Scientist: The target is the RNA 2',3'-cyclic phosphodiesterase from Paenibacillus.

Target sequence: MNAADRSSVMRLFVALPLPREAAGAMLQWTQELKEHLSFRKWVHPQDYHITLQFLGDLDPEMTASVVSSLSSVAVIQKPFSLTLGKGGVFGLAASPRVMWTGVDGDLKELQVLQQRVTASMAALGLKPEERPYRPHITAARKFIDGRIPIPCLEQGPERVRFTADALVLYRTVMGASPMYEVQERAAFSG

Starting binder: MRKATYEEMKAYAREAVELARNSGISLTAFAEIALLNAADDFPDEESIEKFKEVLKEIAGVEL

The two are predicted to dock like this:
């Protein structure tokens, strides 16, 4: 792939976006935590999402195929309900690499949707690795310093209930804040 | 800021593999996080493209 081909490539992933109320609750929780600790990057409120599948760098032809396939998934999907969950970390407890919140609610429906997305992408040759799906919302990454207020972190944000009603294809724009641009939104119409 | 050494790039990739093993979630998800963390520290385009190559080599992930 030459330099011109690379410049037309987009780094993409498929996700459920967070509505304003849920994003606001995430923001309130992270603002409280910022009084005690710092991370290299705090996720911008417009960037909160529940990832369904990372696609990597795709050329325009494959991107168009992805958009078409996601539309087909969305037309048969009924909206469903999710709730913000408890907080957690990945990595060393004293220096976590990721801080996140879990997701509750219609988790069987979320898992089925994720499987449909995965199957549709696999039909295009875009296979994820085989691992159990564990939905979460990344709030911050790469701990710098501070005293982690474990009760506040583990409590997580207010348990806002929200409707999952669309798939979004996001482009990752390295160095930007907000970092993710909507390339396509496919509303659930099932 | 200085450019990452190949050993530093491998360290980010190996961390992604270890986090995936220990957490039970997708290696691809941790590879993406590792790329973003490396890009925060080494934001030049050349380093970012090299990180993608190193992640493919070490973690076996197409990025």
């Amino acid at each position: 792939m030459n330099a011109a081909d690379r410049s037309s490539v987009m780094r993409l992933f498929v996700a459920l976006p967070l509505p304003r109320e849920a994003a606001g609750a995430m923001l309130q929780w992270t603002q409280e935590l910022k009084e005690h600790l710092s991370f290299r990057k705090w996720v911008h409120p417009q960037d909160y999402h529940i990832t369904l599948q990372f696609l990597g760098d795709l050329d325009p032809e494959m991107t168009a195929s992805v958009v078409s396939s996601l539309s087909s998934v969305a037309v048969i999907q009924k909206p469903f309900s999710l709730t913000l969950g408890k907080g957690g970390v990945f990595g060393l407890a004293a220096s976590p690499r990721v801080m996140w919140t879990g997701v509750d609610g219609d988790l069987k429906e979320l898992q089925v949707l994720q499987q449909r997305v995965t199957a549709s992408m696999a039909a295009l040759g875009l296979k994820p690795e085989e691992r159990p799906y564990r939905p979460h919302i990344t709030a911050a990454r790469k701990f710098i310093d501070g005293r982690i207020p474990i009760p506040c972190l583990e409590q997580g944000p207010e348990r806002v209930r929200f409707t999952a009603d669309a798939l979004v294809l996001y482009r990752t724009v390295m160095g930007a804040s907000p970092m993710y641009e909507v390339q396509e939104r496919a509303a659930f119409s099932g | 800021m200085r450019k990452a050494t190949y050993e530093e790039m491998k360290a980010y990739a190996r961390e992604a593999v270890e986090l995936a093993r220990n957490s039970g979630i997708s290696l691809t998800a941790f590879a993406e996080i590792a790329l973003l963390n490396a890009a925060d520290d080494f934001p030049d385009e050349e380093s970012i493209e090299k990180f993608k190559e190193v992640l493919k080599e070490i973690a076996g992930v197409e990025l």

Colleague: All structures and binding effects here are computed estimates that would need confirming by experiment.

Scientist: Does N37D, in the binder's second helix, help or hurt?

Colleague: Neither, by prediction, so the starting binder remains the working design. N37 hydrogen-bonds to the target's R141 and rests against K142. Aspartate forms a salt bridge with R141 but gives up the K142 contact, which may be an even trade.

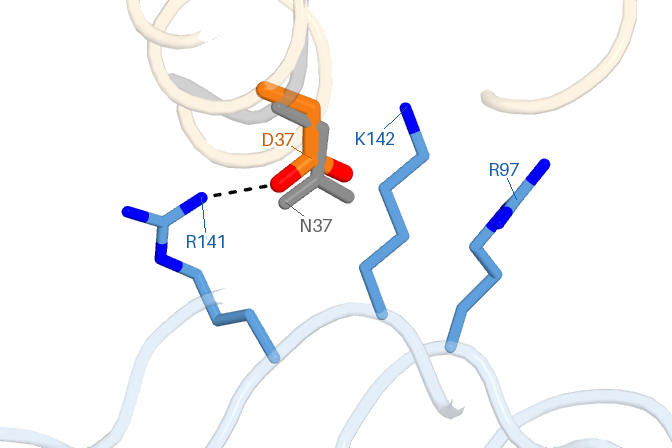
N37D near the target's R141 and K142, with the old side chain gray, the new one orange and target residues blue. These views use one predicted model apiece and draw its polar contacts as dashes; some don't hold up in repeat predictions, and the text doesn't count them.

Scientist: Do E15F in the first helix and L63Y at the binder's C-terminus strengthen binding?

Colleague: No, predicted binding gets weaker. F15 still lies against the target's R97 but cannot keep glutamate's salt bridge. Y63 settles against the target's R11, which leucine only grazed. The lost charge pair may outweigh that gain, though the two substitutions aren't tested apart.

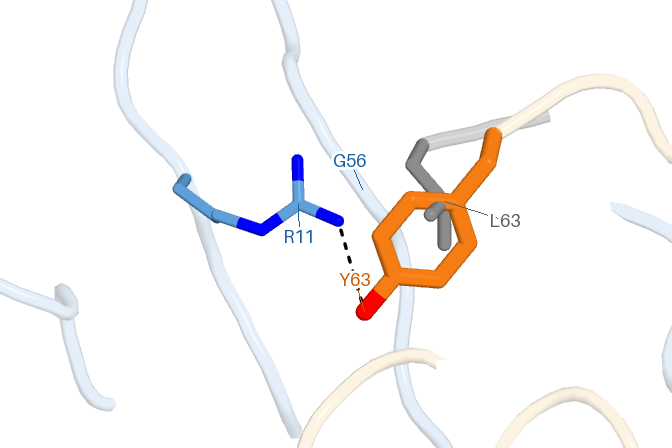
L63Y beside the target's R11 and G56.

Scientist: Would I25F, in the loop before the second helix, and E45S, in the third helix, tighten or loosen the grip?

Colleague: Tighten it, the predictions say, and both enter the working design. F25 keeps isoleucine's contacts with the target's F90 and R134, reaches H136, and adds a backbone hydrogen bond to R131. A flat ring plausibly suits these aromatic and arginine neighbors. Position 45 makes no lasting target contact either way, so I25F is the likelier cause.

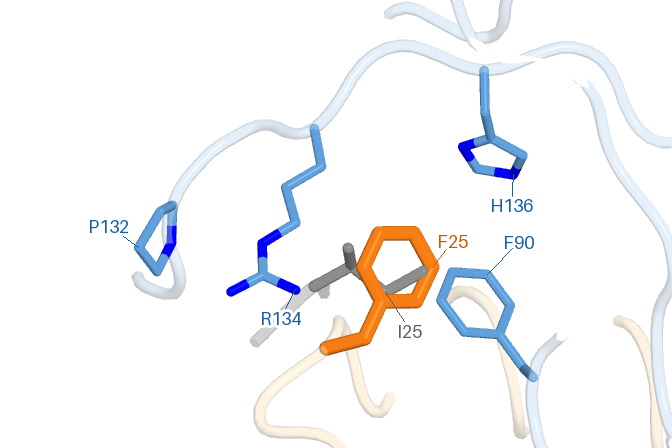
I25F among the target's F90, R134 and H136.

Scientist: Before I put N37H and D40E on the order sheet, do they hurt binding?

Colleague: Yes, binding is expected to suffer. Both sit in the second helix. H37 keeps the hydrogen bond to the target's R141, and E40 forms salt bridges with the target's R40 and R141. But position 40 leaves the target's K41, the binder's I33 slips off R141, and its D41 loses a salt bridge to K142. Larger side chains may unsettle this polar network.

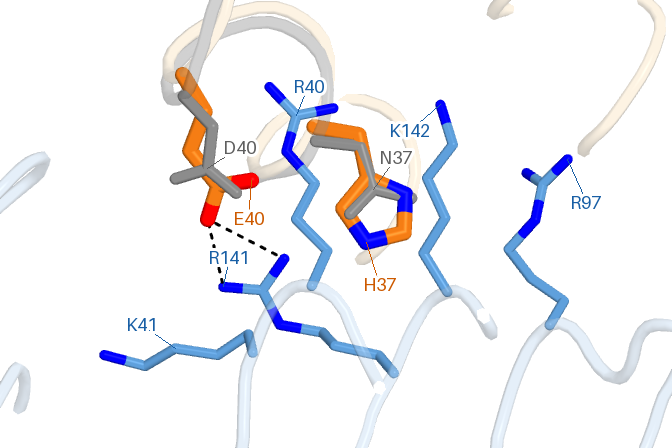
N37H and D40E with the target's R40, K41, R141 and K142.

Scientist: Is A39L in the second helix, with E49R in the third, bad news?

Colleague: Yes, modelled binding drops. Leucine touches the target's M174, as alanine already did. E49R removes a negative charge close to the target's D57, which sounds useful, but the arginine finds no stable partner. The contacts don't explain the loss.

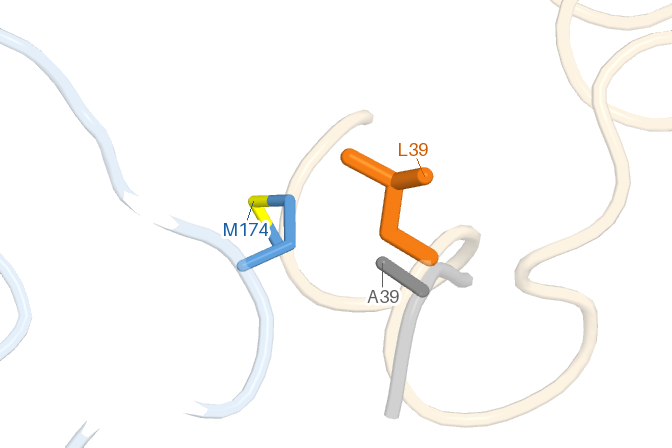
A39L next to the target's M174.

Scientist: Do L19F in the first helix and F25Y in the loop compromise binding relative to the working design?

Colleague: Yes, they are predicted to. F19 extends leucine's contact with the target's R97 to G91 and L92. Y25 stays on F90 and R134 but loses H136 and the backbone hydrogen bond to R131. That loosened loop may be the cost, though either substitution could contribute.

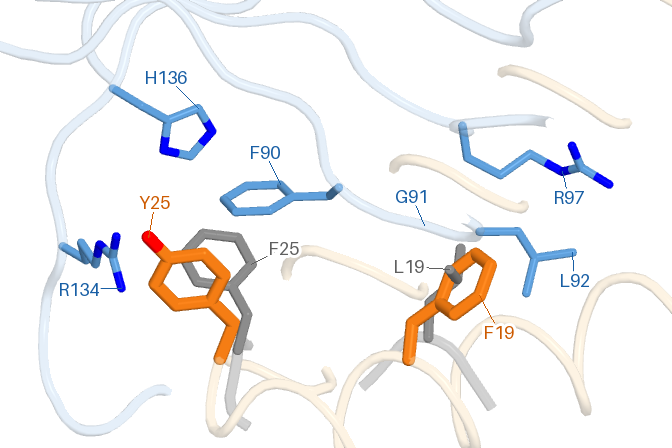
L19F and F25Y with the target's F90, R97, R134 and H136.

Scientist: Do E7S in the first helix and T28R in the second help or hurt?

Colleague: They help in the predictions, and both are carried forward. Position 7 has no persistent contact with the target before or after. R28 keeps threonine's contact with the target's F54 and also lies along E129, making a backbone hydrogen bond to it. That longer reach may compensate for bringing a positive charge near the target's R11, although T28R isn't tested alone.

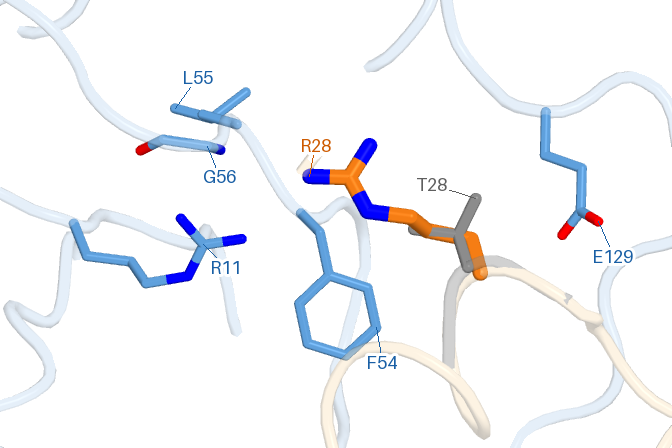
T28R among the target's R11, F54 and E129.

Scientist: Do L35N and L36Y, in the middle of the second helix, strengthen binding?

Colleague: No, predicted binding gets far weaker. L35 normally sits against the target's R11 and M174, and L36 against R141, M174 and M179. The variant has no reliable bound arrangement, so its contacts can't be read. I suspect this methionine-rich patch needs nonpolar side chains of about leucine's size.

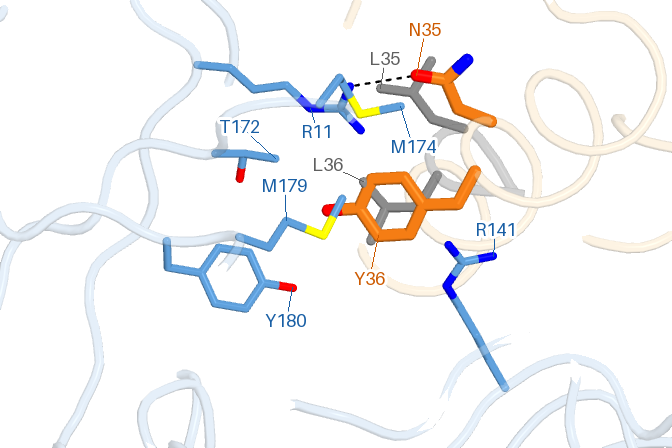
L35N and L36Y near the target's R11, R141, M174 and M179.

Scientist: Would F30I, also in the second helix, tighten or loosen the grip?

Colleague: Loosen it, by prediction. Both side chains touch the target's F90, and the binder's F25 even gains a contact with the target's W100. The contacts alone don't account for it, but a smaller, branched side chain may cover F90 less well than a ring.

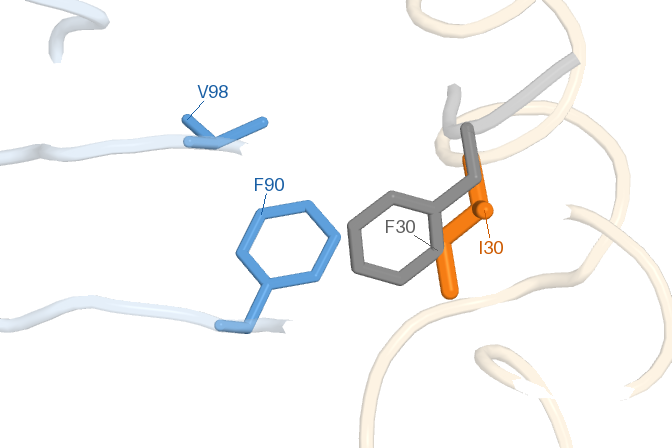
F30I beside the target's F90 and V98.

Scientist: If I order A29Y, one position earlier, does binding suffer?

Colleague: No, it is computed to improve, and Y29 joins the working design. Alanine only brushes the target's F54. Tyrosine nestles against F54, F90 and H136 and hydrogen-bonds to T138, although the binder's I33 loses contact with the target's V98. The ring apparently fills an aromatic hollow, with a polar partner for its hydroxyl.

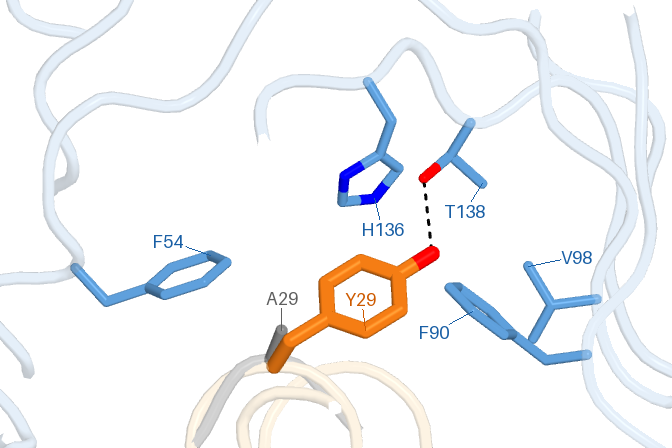
A29Y among the target's F54, F90, H136 and T138.

Scientist: Is F25Y with Y29A, which moves the tyrosine into the loop, bad news?

Colleague: Yes, predicted binding falls. Y25 hydrogen-bonds to the target's H136 but drops the backbone bond to R131. Alanine at 29 surrenders F90, H136 and T138 and hardly reaches F54. The binder's I33 regains V98, seemingly too little to make up for the emptied hollow.

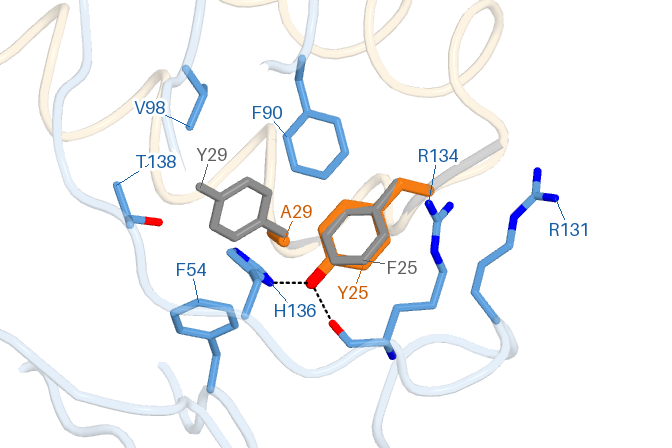
F25Y and Y29A with the target's F54, F90, H136 and T138.

Scientist: Do E15Y in the first helix and L36W in the second compromise binding?

Colleague: Yes, severely, in the model. Y15 replaces the salt bridge to the target's R97 with simple packing. W36 keeps leucine's partners and adds F54, T172, Y180 and a backbone hydrogen bond to R141. More contacts need not mean a better fit: tryptophan may crowd the site, the salt bridge may be missed, or both.

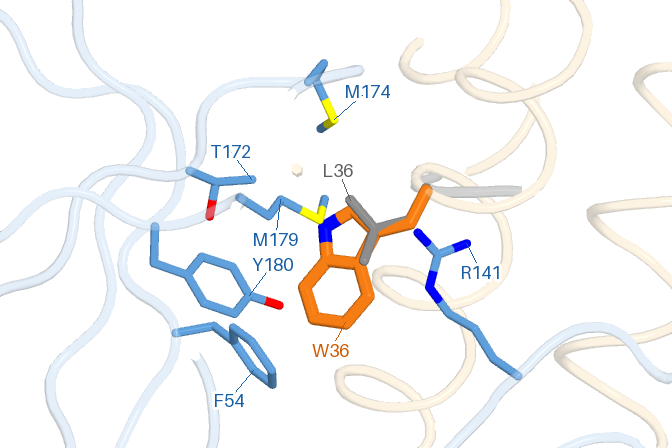
L36W among the target's F54, R141, M174, M179 and Y180.

Scientist: Does F25Y on its own help or hurt?

Colleague: It hurts predicted binding. The ring still meets the target's F90, R134 and H136, and there is a new hydrogen bond to the backbone of R134. But the backbone bond to R131 disappears, as in the earlier Y25 variants, and the binder's S23 leaves F90. Accommodating the hydroxyl probably shifts the loop.

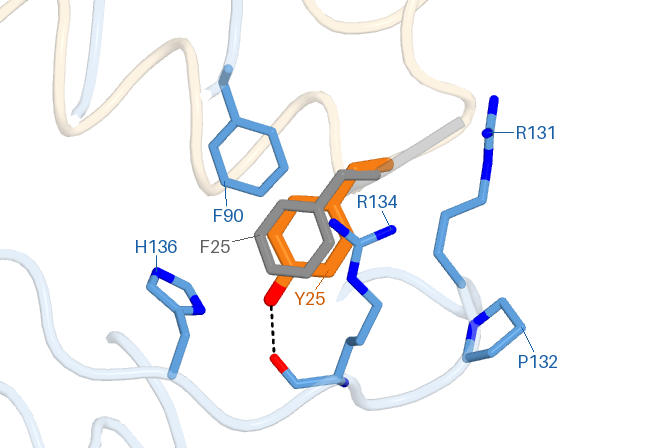
F25Y with the target's F90, R131, R134 and H136.

Scientist: Do F25A and Y29H strengthen binding?

Colleague: No, modelled binding weakens. A25 loses the target's F90, H136 and R131, and scarcely reaches R134. H29 keeps F54 and hydrogen-bonds to H136, but lacks tyrosine's contacts with F90 and T138. Shrinking both side chains likely leaves the aromatic patch underfilled.

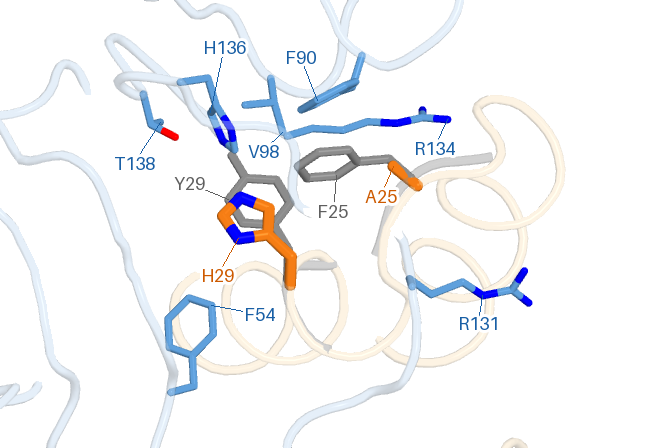
F25A and Y29H near the target's F54, F90, H136 and T138.

Scientist: Would E15S in the first helix and E32N in the second tighten or loosen the grip?

Colleague: Loosen it greatly, by prediction. S15 has only a hydrogen bond to the target's R97, where glutamate had a salt bridge. N32 stays against F54 but loses the salt bridge to R11. The binder's L27 also loses its backbone hydrogen bond to the target's E129. Removing two acids that face arginines is the probable cause, though their shares are unknown.

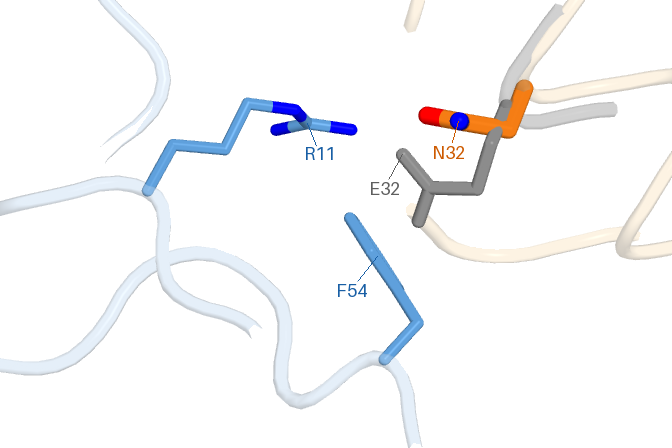
E32N beside the target's R11 and F54.

Scientist: Which design comes out best overall?

Colleague: The one carrying E7S, I25F, T28R, A29Y and E45S. It is predicted to bind far better than the starting binder, with a confidently modelled interface.

Final binder: MRKATYSEMKAYAREAVELARNSGFSLRYFAEIALLNAADDFPDSESIEKFKEVLKEIAGVEL

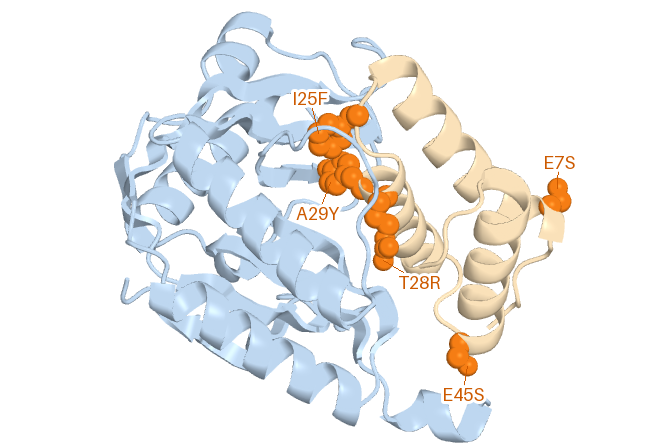
The final complex, with the target pale blue, the binder pale orange and the side chains that differ from the start as orange spheres.

Scientist: So what does this target want from a binder?

Colleague: The predictions favor an interface carried by the second helix and the loop before it. They favor aromatics around the target's F54, F90 and H136: phenylalanine at binder positions 25 and 30, and tyrosine at 29, where the hydroxyl reaches T138. Arginine at 28 appears to suit the edge by E129.

They also favor keeping leucines at 35 and 36 against the target's methionine patch, and acids facing its basic residues: E15 with R97, E32 with R11, D40 with R141 and D41 with K142. Much of that evidence comes from paired substitutions, so individual contributions are uncertain. Position 37 accepts asparagine or aspartate.

The changes to avoid, on these predictions, are tyrosine at 25, smaller side chains in the aromatic cluster, polar or bulky replacements for the leucine pair, and giving up the glutamates at 15 and 32.